# A minibinder against a DUF551 domain-containing protein

The starting design was an 84-residue helical minibinder that lay with its first and fourth helices against a loop-rich, acidic face of a DUF551 domain-containing protein. All structures and binding effects described here are computed predictions, and none was measured.

Target sequence (possibly one domain of the protein): MNMKQTAQEKAKELCEVWGMEDNHGYSVKDTFQVGFVQGANWQAEQSPWIKAKDRLPFVDEDDISEQSEPVLVIASAKGHYEPEILVYNKHYHVWDTADADDYCCDVSDNDLWMYIPKFN

Starting binder: PSLREEFLELHNAIKEADEIVIKKNDPELLEEFIELVEKAIDETNETLKDESVSSDEDLKDLLEKIVTIFKKARKYAKRMLAAQ

Here is the predicted structure of the unmutated complex.
Amino acid sequence: MNMKQTAQEKAKELCEVWGMEDNHGYSVKDTFQVGFVQGANWQAEQSPWIKAKDRLPFVDEDDISEQSEPVLVIASAKGHYEPEILVYNKHYHVWDTADADDYCCDVSDNDLWMYIPKFN
Amino acid sequence: PSLREEFLELHNAIKEADEIVIKKNDPELLEEFIELVEKAIDETNETLKDESVSSDEDLKDLLEKIVTIFKKARKYAKRMLAAQ
């Protein structure tokens, strides 16, 4: 499931936070305009890619492997943009393959990742 | 103790050793750890050859996961040693 909030949901949330009321003259108009602009800005900043410094893939504490499910990763070398399917290994703090081949690389703050979308 | 318990104990022992050698980052300890882990990988793979083990899907899955964990521990230790 996509956890991304829509612009309409954001606008409604901001309206509730700003205390919009029926027939509240200039205050309602100003609050609505600010909420609409903030909602539109919020949506423009939405990307399916997550920065590793902000959040890392979930790792089940009961899993002895200490690694996430496979995710899409762009391990940033500047100018390189090809996603790979990797796991996050919490114990070593690396992007790794699900199998034990020779590949792994250190997690960098600006690495991007996202959960693999499910099609059903 | 069952084979399942024996290999979980082996996994825990390797994990404890791994934490110590990562923390100390000492080339001689890293080399000793790699040798230990190679023996653990060999022992686990030999156990997987036994039909009574490989036909038990739950045990087989556990030991294959443990081998993968050990191989990754070896990979990381070798990477730390190379970075000396």
């Amino acid at each position: 499931m996509n956890m991304k909030q829509t612009a309409q949901e954001k606008a409604k949330e901001l309206c509730e936070v700003w205390g919009m009321e029926d027939n509240h003259g200039y205050s309602v108009k100003d609050t609505f305009q600010v909420g609409f602009v903030q909602g539109a800005n919020w949506q423009a900043e939405q990307s399916p890619w997550i920065k590793a410094k902000d959040r890392l893939p979930f790792v089940d504490e009961d899993d002895i492997s200490e690694q996430s499910e496979p995710v899409l990763v762009i391990a940033s070398a500047k100018g390189h943009y090809e996603p790979e399917i990797l796991v996050y290994n919490k114990h070593y703090h690396v992007w790794d393959t699900a199998d034990a081949d020779d590949y792994c690389c250190d997690v960098s703050d600006n690495d991007l990742w996202m959960y693999i979308p499910k099609f059903n | 103790p069952s084979l399942r318990e024996e290999f979980l104990e082996l996994h825990n022992a390797i994990k404890e050793a791994d934490e110590i050698v990562i923390k100390k980052n000492d080339p001689e300890l890293l080399e000793e750890f790699i040798e230990l882990v190679e023996k653990a990988i060999d022992e686990t793979n030999e156990t997987l050859k036994d039909e009574s083990v490989s036909s038990d899907e739950d045990l087989k899955d556990l030991l294959e996961k443990i081998v993968t964990i050990f191989k990754k521990a070896r990979k990381y230790a070798k990477r730390m040693l190379a970075a000396q």

On the binder's helix 1, His11 touched target Ile64, Lys15 formed a salt bridge with target Glu66, Asp18 hydrogen-bonded to target His91 and Tyr92, and Ile22 rested against that tyrosine. On helix 4, Lys65, Ile69 and Lys71 met the target's loops, and Tyr76 lay against target Tyr92 and Val94. Binder Lys72 and Lys75 converged on target Asp96, while Arg79 paired with target Asp106.

Each variant was made from the working design, the best so far, and compared with it.

## 1. Binder positions 26 and 76

With glutamate in place of Asp26 and methionine in place of Tyr76, the variant ranked better and became the working design. Position 26, in a loop, had no lasting contact with the target in either form. On helix 4, methionine kept the tyrosine's contacts with target Tyr92 and Val94 and also reached Cys104. A flexible, nonpolar chain may fit this patch more easily than a rigid ring, though the two mutations were not tested separately.

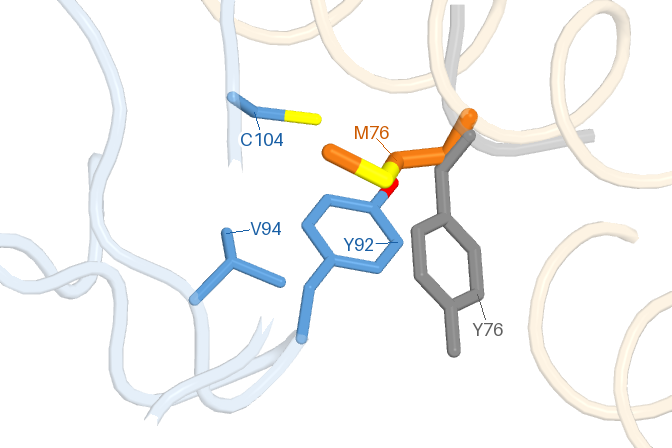
Methionine in place of Tyr76 near target Tyr92, Val94 and Cys104, with the old side chain gray, the new one orange and target residues blue. These views use one predicted model apiece and draw its polar contacts as dashes; the text counts only contacts that most of the models share.

## 2. Binder positions 19 and 75

Serine in place of Glu19 and proline in place of Lys75 ranked far worse. The variant could not be placed reliably on the target. Glu19 had only grazed target His91, but Lys75 had paired with target Asp96 and hydrogen-bonded to the backbone of Asp101 and Tyr103. Proline can do neither and tends to disrupt helices, making it the likelier cause.

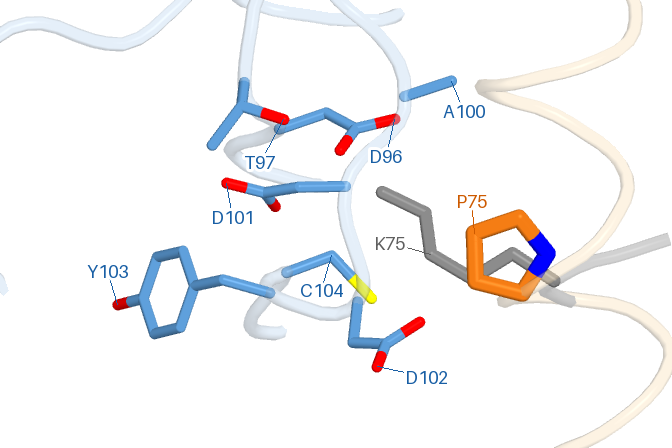
Proline in place of Lys75, overlaid on the earlier pose, near target Asp96, Asp101 and Tyr103.

## 3. Binder positions 44 and 76

The modelled interaction got weaker with isoleucine in place of Thr44 and tyrosine in place of Met76. Position 44, on helix 2, stayed clear of the target. The restored tyrosine touched target Tyr92, Val94 and Cys104, as methionine had, and added a hydrogen bond to Asp96. The contacts therefore did not explain the decline, although it agreed with variant 1 in favoring methionine.

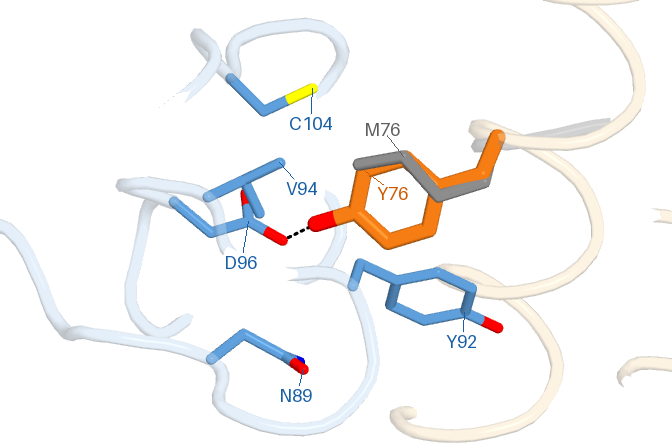
Tyrosine in place of Met76, with target Tyr92, Val94, Asp96 and Cys104.

## 4. Binder positions 69 and 73

A variant carrying arginine in place of Ile69 and methionine in place of Ala73 ranked far worse. Ile69 had nestled against target Ile64 and Ser65. Arginine instead bonded to the Ile64 backbone and paired with target Glu66, while binder Lys65 lost its salt bridge to target Asp63. Position 73 still only brushed target Tyr92. The new charge pair may have been a poor exchange for a compact hydrophobic contact.

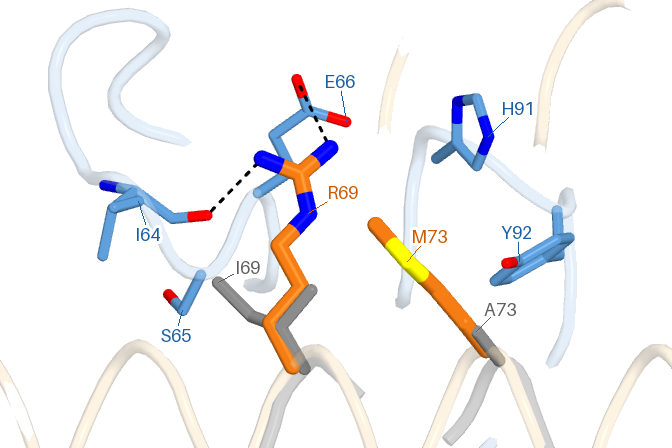
Arginine in place of Ile69 and methionine in place of Ala73, with target Ile64, Ser65, Glu66 and Tyr92.

## 5. Binder positions 15, 68 and 75

Histidine in place of Lys15, isoleucine in place of Thr68 and arginine in place of Lys75 strengthened the modelled interaction, and all three were carried forward. His15 replaced the salt bridge to target Glu66 with a hydrogen bond and also leaned on target His91. Ile68 only skimmed the target loop from Ala98 to Ala100. Arg75 kept the lysine's contacts and added target Cys104. Arginine's broad, flat charged group suits a site offering both a carboxylate and backbone oxygens, but the gain could not be assigned to one mutation.

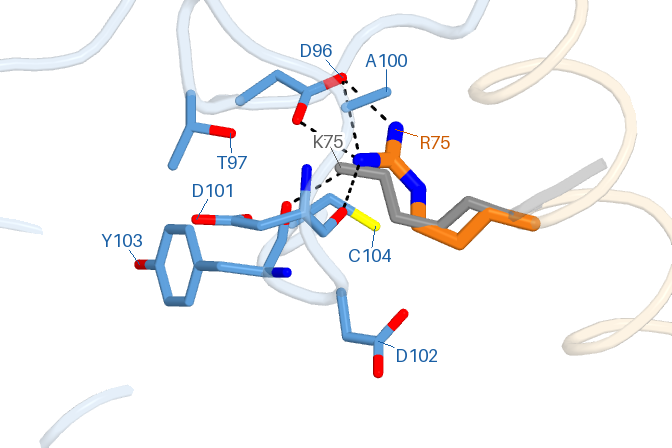
Arginine in place of Lys75, with target Asp96, Asp101, Asp102, Tyr103 and Cys104.

## 6. Binder positions 69 and 75

Arginine in place of Ile69, together with glutamine in place of Arg75, made the modelled interaction much weaker. Arg69 left target Ile64 and Ser65 for Glu66, His91 and Tyr92, and binder His15 lost its hold on target Glu66 and His91. Gln75 retained only the contact with target Cys104, giving up the Asp96 salt bridge and the backbone hydrogen bonds. Either disruption could have been costly.

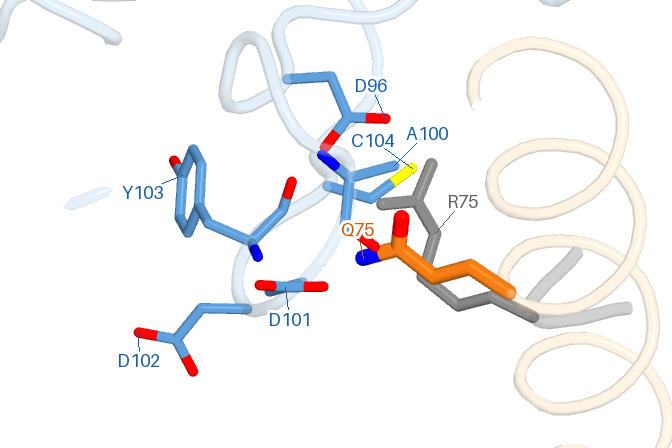
Glutamine in place of Arg75, with target Asp96, Asp101, Tyr103 and Cys104.

## 7. Binder positions 71 and 75

With glutamine in place of Lys71 and leucine in place of Arg75, the design ranked far worse. Its position on the target became uncertain. Lys71 had merely rested on target Ala100, whereas Arg75 had been tied to target Asp96 and the nearby backbone. Both mutations removed positive charge facing an acidic loop, and leucine could supply none of the arginine's hydrogen bonds.

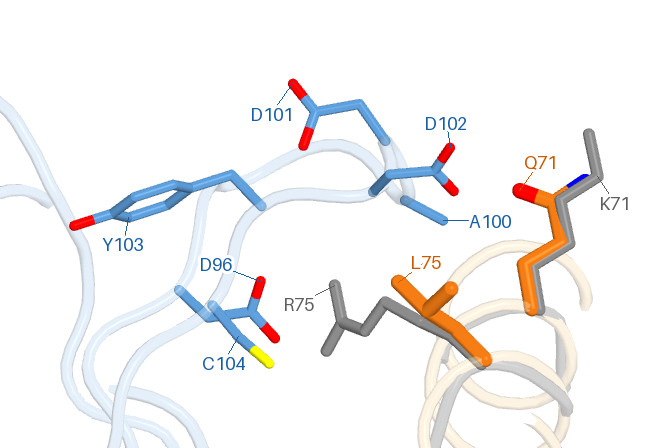
Leucine in place of Arg75 and glutamine in place of Lys71, overlaid on the earlier pose, near target Asp96, Ala100 and Asp101.

## 8. Binder positions 19, 75 and 79

This variant had leucine in place of Glu19, glutamine in place of Arg75 and alanine in place of Arg79, and it ranked far worse. No dependable binding arrangement emerged. The arginines had paired with Asp96 and Asp106 on the target's strands, so losing both probably mattered more than altering the slight contact between binder Glu19 and target His91.

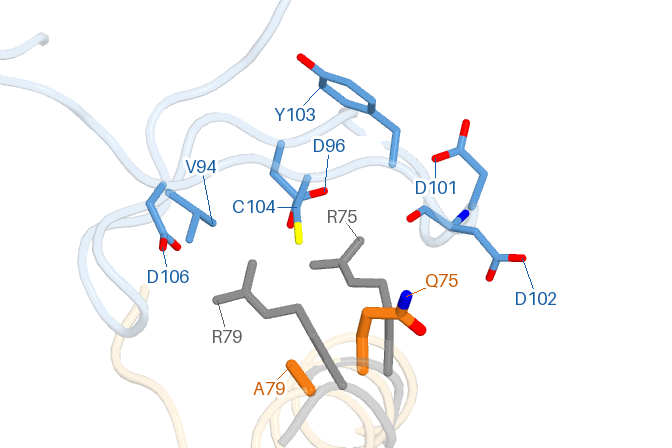
Glutamine in place of Arg75 and alanine in place of Arg79, overlaid on the earlier pose, near target Asp96 and Asp106.

## 9. Binder positions 18, 75 and 79

The modelled interaction weakened sharply with asparagine in place of Asp18, tryptophan in place of Arg75 and lysine in place of Arg79. Asn18 kept the hydrogen bonds to target His91 and Tyr92 but sat less snugly against the tyrosine. Trp75 spread over target Asp101 to Tyr103, with no charge to offer Asp96. Lys79, although still positive, left target Asp106 for Tyr103. The new surface contacts apparently did not replace the lost salt bridges.

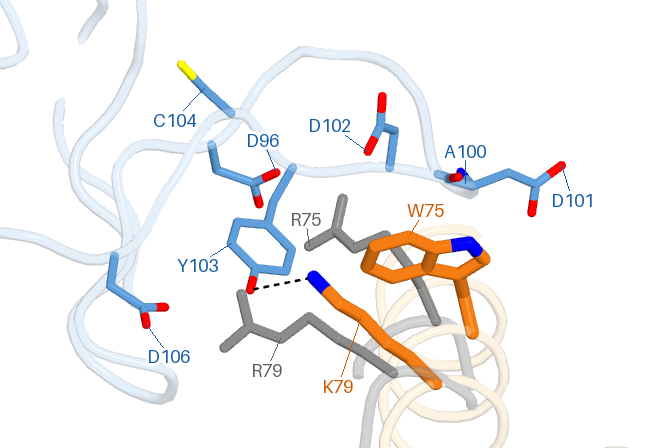
Tryptophan in place of Arg75 and lysine in place of Arg79, with target Asp96, Asp101, Tyr103 and Asp106.

## 10. Binder positions 19 and 65

Methionine in place of Glu19 and phenylalanine in place of Lys65 gave a variant that ranked far worse. Position 19 remained at the fringe of target His91. Phe65 lay against target Ile64 and Ser65, as the lysine had, but could not pair with target Asp63. That was the clearest change, suggesting that the lysine's charge mattered as well as its hydrocarbon stem.

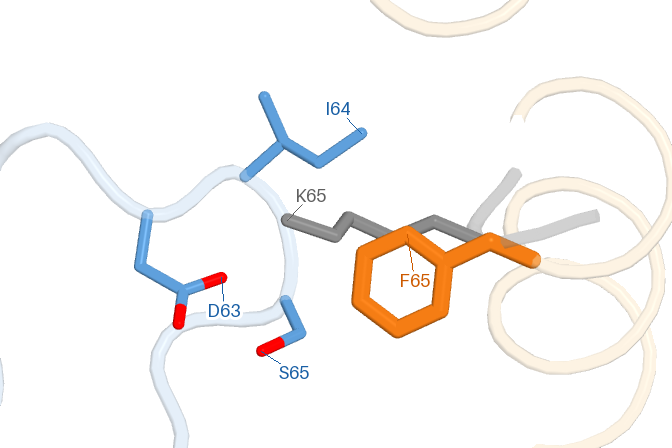
Phenylalanine in place of Lys65, with target Asp63, Ile64 and Ser65.

## 11. Binder positions 73 and 76

Glutamine in place of Ala73 and proline in place of Met76 greatly weakened the modelled interaction. Gln73 hardly met target Tyr92, and Pro76 touched that ring but no longer reached target Cys104. Binder Asp18 and Ile22 also lost their close fit against the tyrosine. Proline may have distorted helix 4 and shifted how both helices met the target.

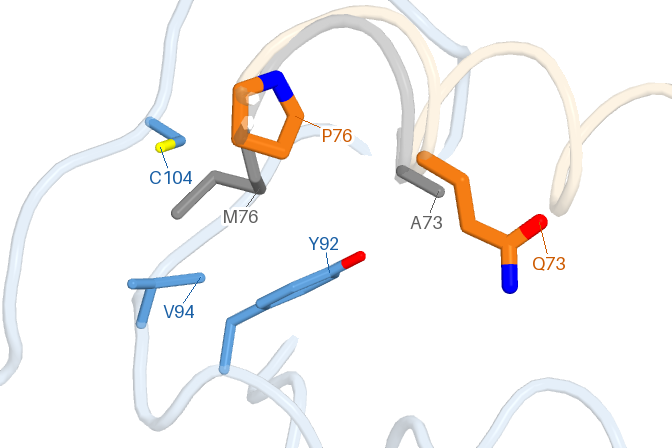
Proline in place of Met76 and glutamine in place of Ala73, with target Tyr92, Val94 and Cys104.

## 12. Binder positions 60 and 71

Arginine in place of Lys60 and arginine in place of Lys71 ranked better, giving a new working design. Position 60 made no persistent target contact before or after. Arg71 moved from target Ala100 to a salt bridge with Asp101, which binder Arg74 now joined. Binder Ile68 settled against target Asp99, while Arg75 exchanged its backbone bond to Asp101 for close contact with that residue. Engaging another acidic side chain plausibly explained the gain, though a contribution from Arg60 could not be excluded.

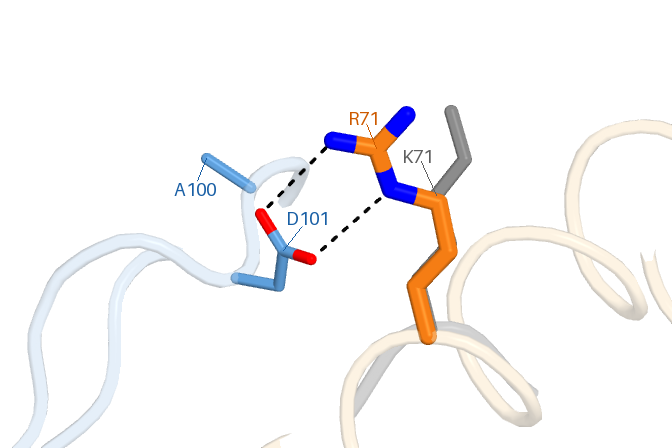
Arginine in place of Lys71, with target Ala100 and Asp101.

## 13. Binder positions 22, 68 and 72

The variant with phenylalanine in place of Ile22, tyrosine in place of Ile68 and arginine in place of Lys72 ranked far worse. Phe22 still touched target Tyr92. Tyr68 left target Asp99 and hydrogen-bonded to Gln67 and the Thr97 backbone. Arg72 kept the salt bridge to target Asp96 but lost the lysine's bonds to Gln67 and the Ala98 backbone, gaining one to the Asp99 backbone. Larger side chains may have crowded this loop, but the contacts singled out no cause.

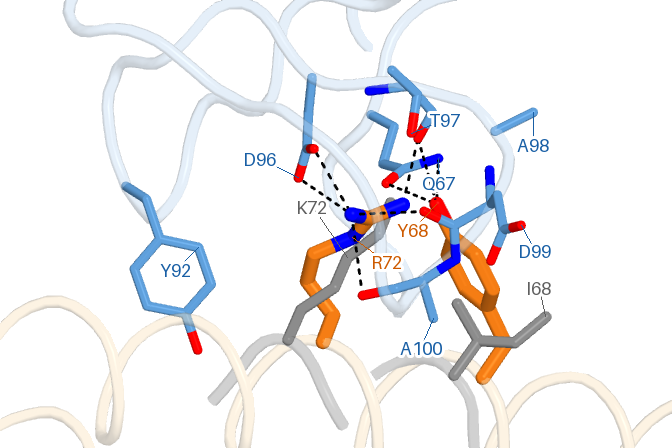
Arginine in place of Lys72 and tyrosine in place of Ile68, with target Gln67, Asp96, Thr97, Ala98 and Asp99.

## 14. Binder positions 73 and 74

With aspartate in place of Ala73 and methionine in place of Arg74, the modelled interaction became much weaker. Asp73 gained a hydrogen bond to target Tyr92, but Met74 lost the salt bridge to target Asp101, and binder His15 let go of target Glu66 and His91. Both mutations made the binder more negative, which probably suited this acidic surface poorly.

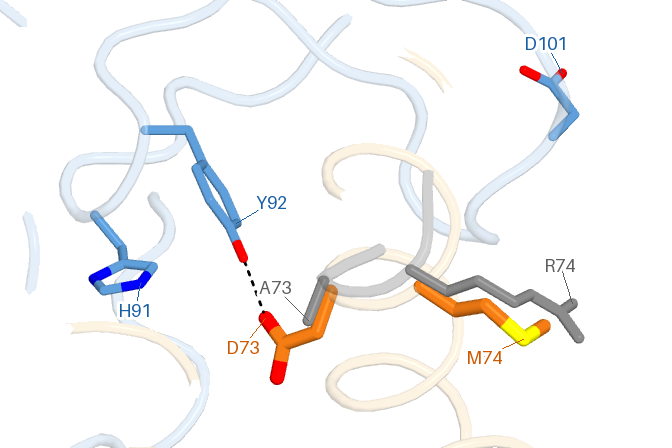
Aspartate in place of Ala73 and methionine in place of Arg74, with target His91, Tyr92 and Asp101.

## 15. Binder positions 19 and 71

Aspartate in place of Glu19 and glutamine in place of Arg71 ranked worse. The shorter Asp19 drew back from target His91, which Glu19 had come to rest against. Gln71 only grazed target Ala100, and the salt bridges from both binder positions 71 and 74 to target Asp101 disappeared. This largely undid the contacts gained in variant 12, supporting a role for Arg71.

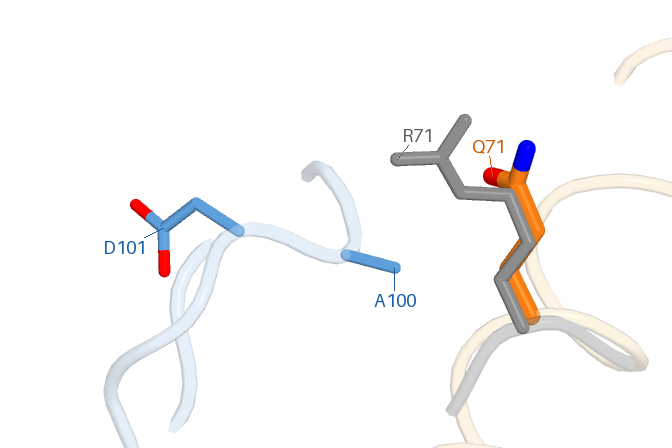
Glutamine in place of Arg71, with target Ala100 and Asp101.

## 16. Binder positions 62 and 75

The ranking was far worse with tryptophan in place of Leu62 and glutamate in place of Arg75. Trp62, on helix 4, made fuller contact with target Ile64. Glu75, however, lost target Asp96, Cys104 and the Tyr103 backbone, and binder Lys72 lost its bonds to target Gln67 and Ala98. A negative charge among the target's aspartates was probably repelled.

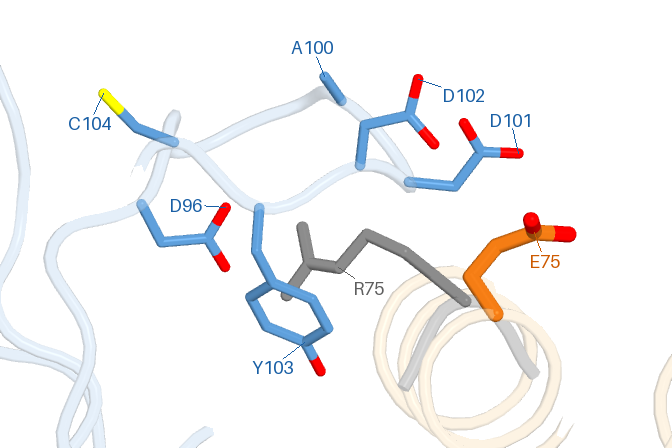
Glutamate in place of Arg75, with target Asp96, Asp101, Tyr103 and Cys104.

## 17. Binder positions 19 and 75

Methionine in place of Glu19 and glutamine in place of Arg75 left the modelled interaction far weaker. Met19 preserved the contact with target His91. Gln75 hydrogen-bonded to the backbone of target Asp101 but no longer engaged Asp96, Tyr103 or Cys104, and neighboring binder contacts loosened. As in variants 6 and 8, a polar but neutral side chain seemed unable to stand in for arginine.

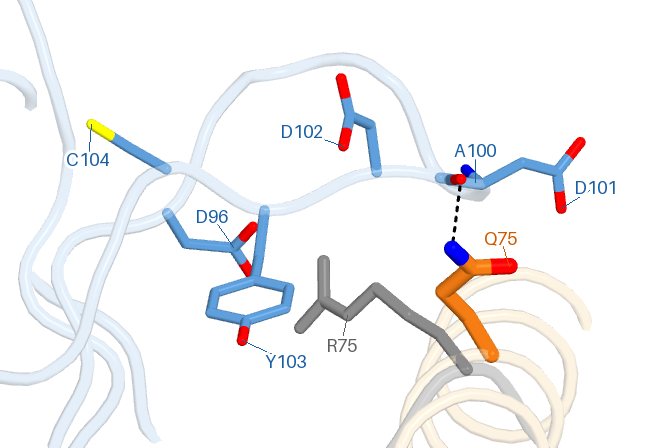
Glutamine in place of Arg75, with target Asp96, Asp101, Tyr103 and Cys104.

## 18. Binder positions 18, 19 and 73

With glutamate in place of Asp18, lysine in place of Glu19 and glutamate in place of Ala73, the variant ranked far worse. Glu18 kept the contacts with target His91 and Tyr92, Lys19 lost touch with His91, and Glu73 stayed marginal to Tyr92. Binder His11, His15 and Ile22 lost contacts with target Ile64, Glu66 and Tyr92, respectively. The longer side chains may have nudged helix 1 away.

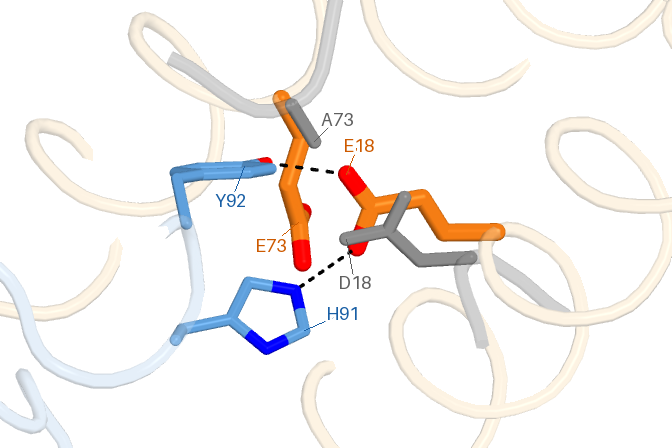
Glutamate in place of Asp18 and glutamate in place of Ala73, with target His91 and Tyr92.

## The final design

Variant 12 was the best overall. It ranked far better than the start, and its interface was predicted with confidence. The mutations it had accumulated were His15, Glu26, Arg60, Ile68, Arg71, Arg75 and Met76.

Final binder: PSLREEFLELHNAIHEADEIVIKKNEPELLEEFIELVEKAIDETNETLKDESVSSDEDLRDLLEKIVIIFRKARRMAKRMLAAQ

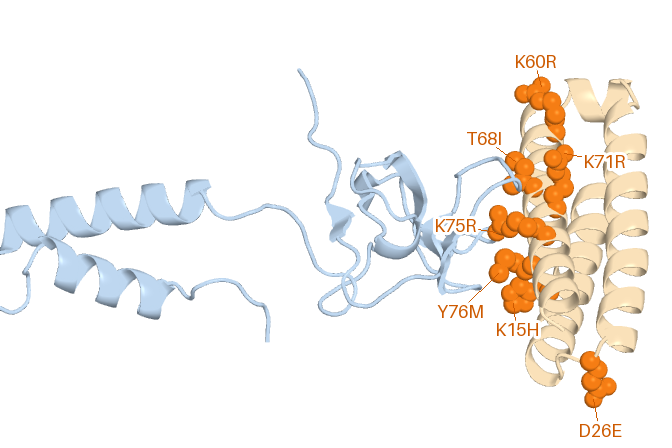
The final complex, with the target pale blue, the binder pale orange and side chains that differ from the start shown as orange spheres.

## What this target wants from a binder

The predictions favored long, positive side chains along binder helix 4: Lys65 for target Asp63, Arg71 and Arg74 for Asp101, Lys72 and Arg75 for Asp96, and Arg79 for Asp106. The evidence was strongest at position 75, where every variant lacking lysine or arginine ranked far worse, although each also carried other mutations.

Around these charges, the favored designs placed nonpolar side chains: binder Ile69 against target Ile64 and Ser65, and Ile22 and Met76 against target Tyr92. On helix 1, His15 and Asp18 supplied hydrogen bonds to target Glu66, His91 and Tyr92.

The predictions argued against proline or added negative charge in helix 4, arginine at position 69, and anything larger than alanine at 73. They also disfavored trading a salt bridge for an aromatic contact, or enlarging positions 68 and 72 together.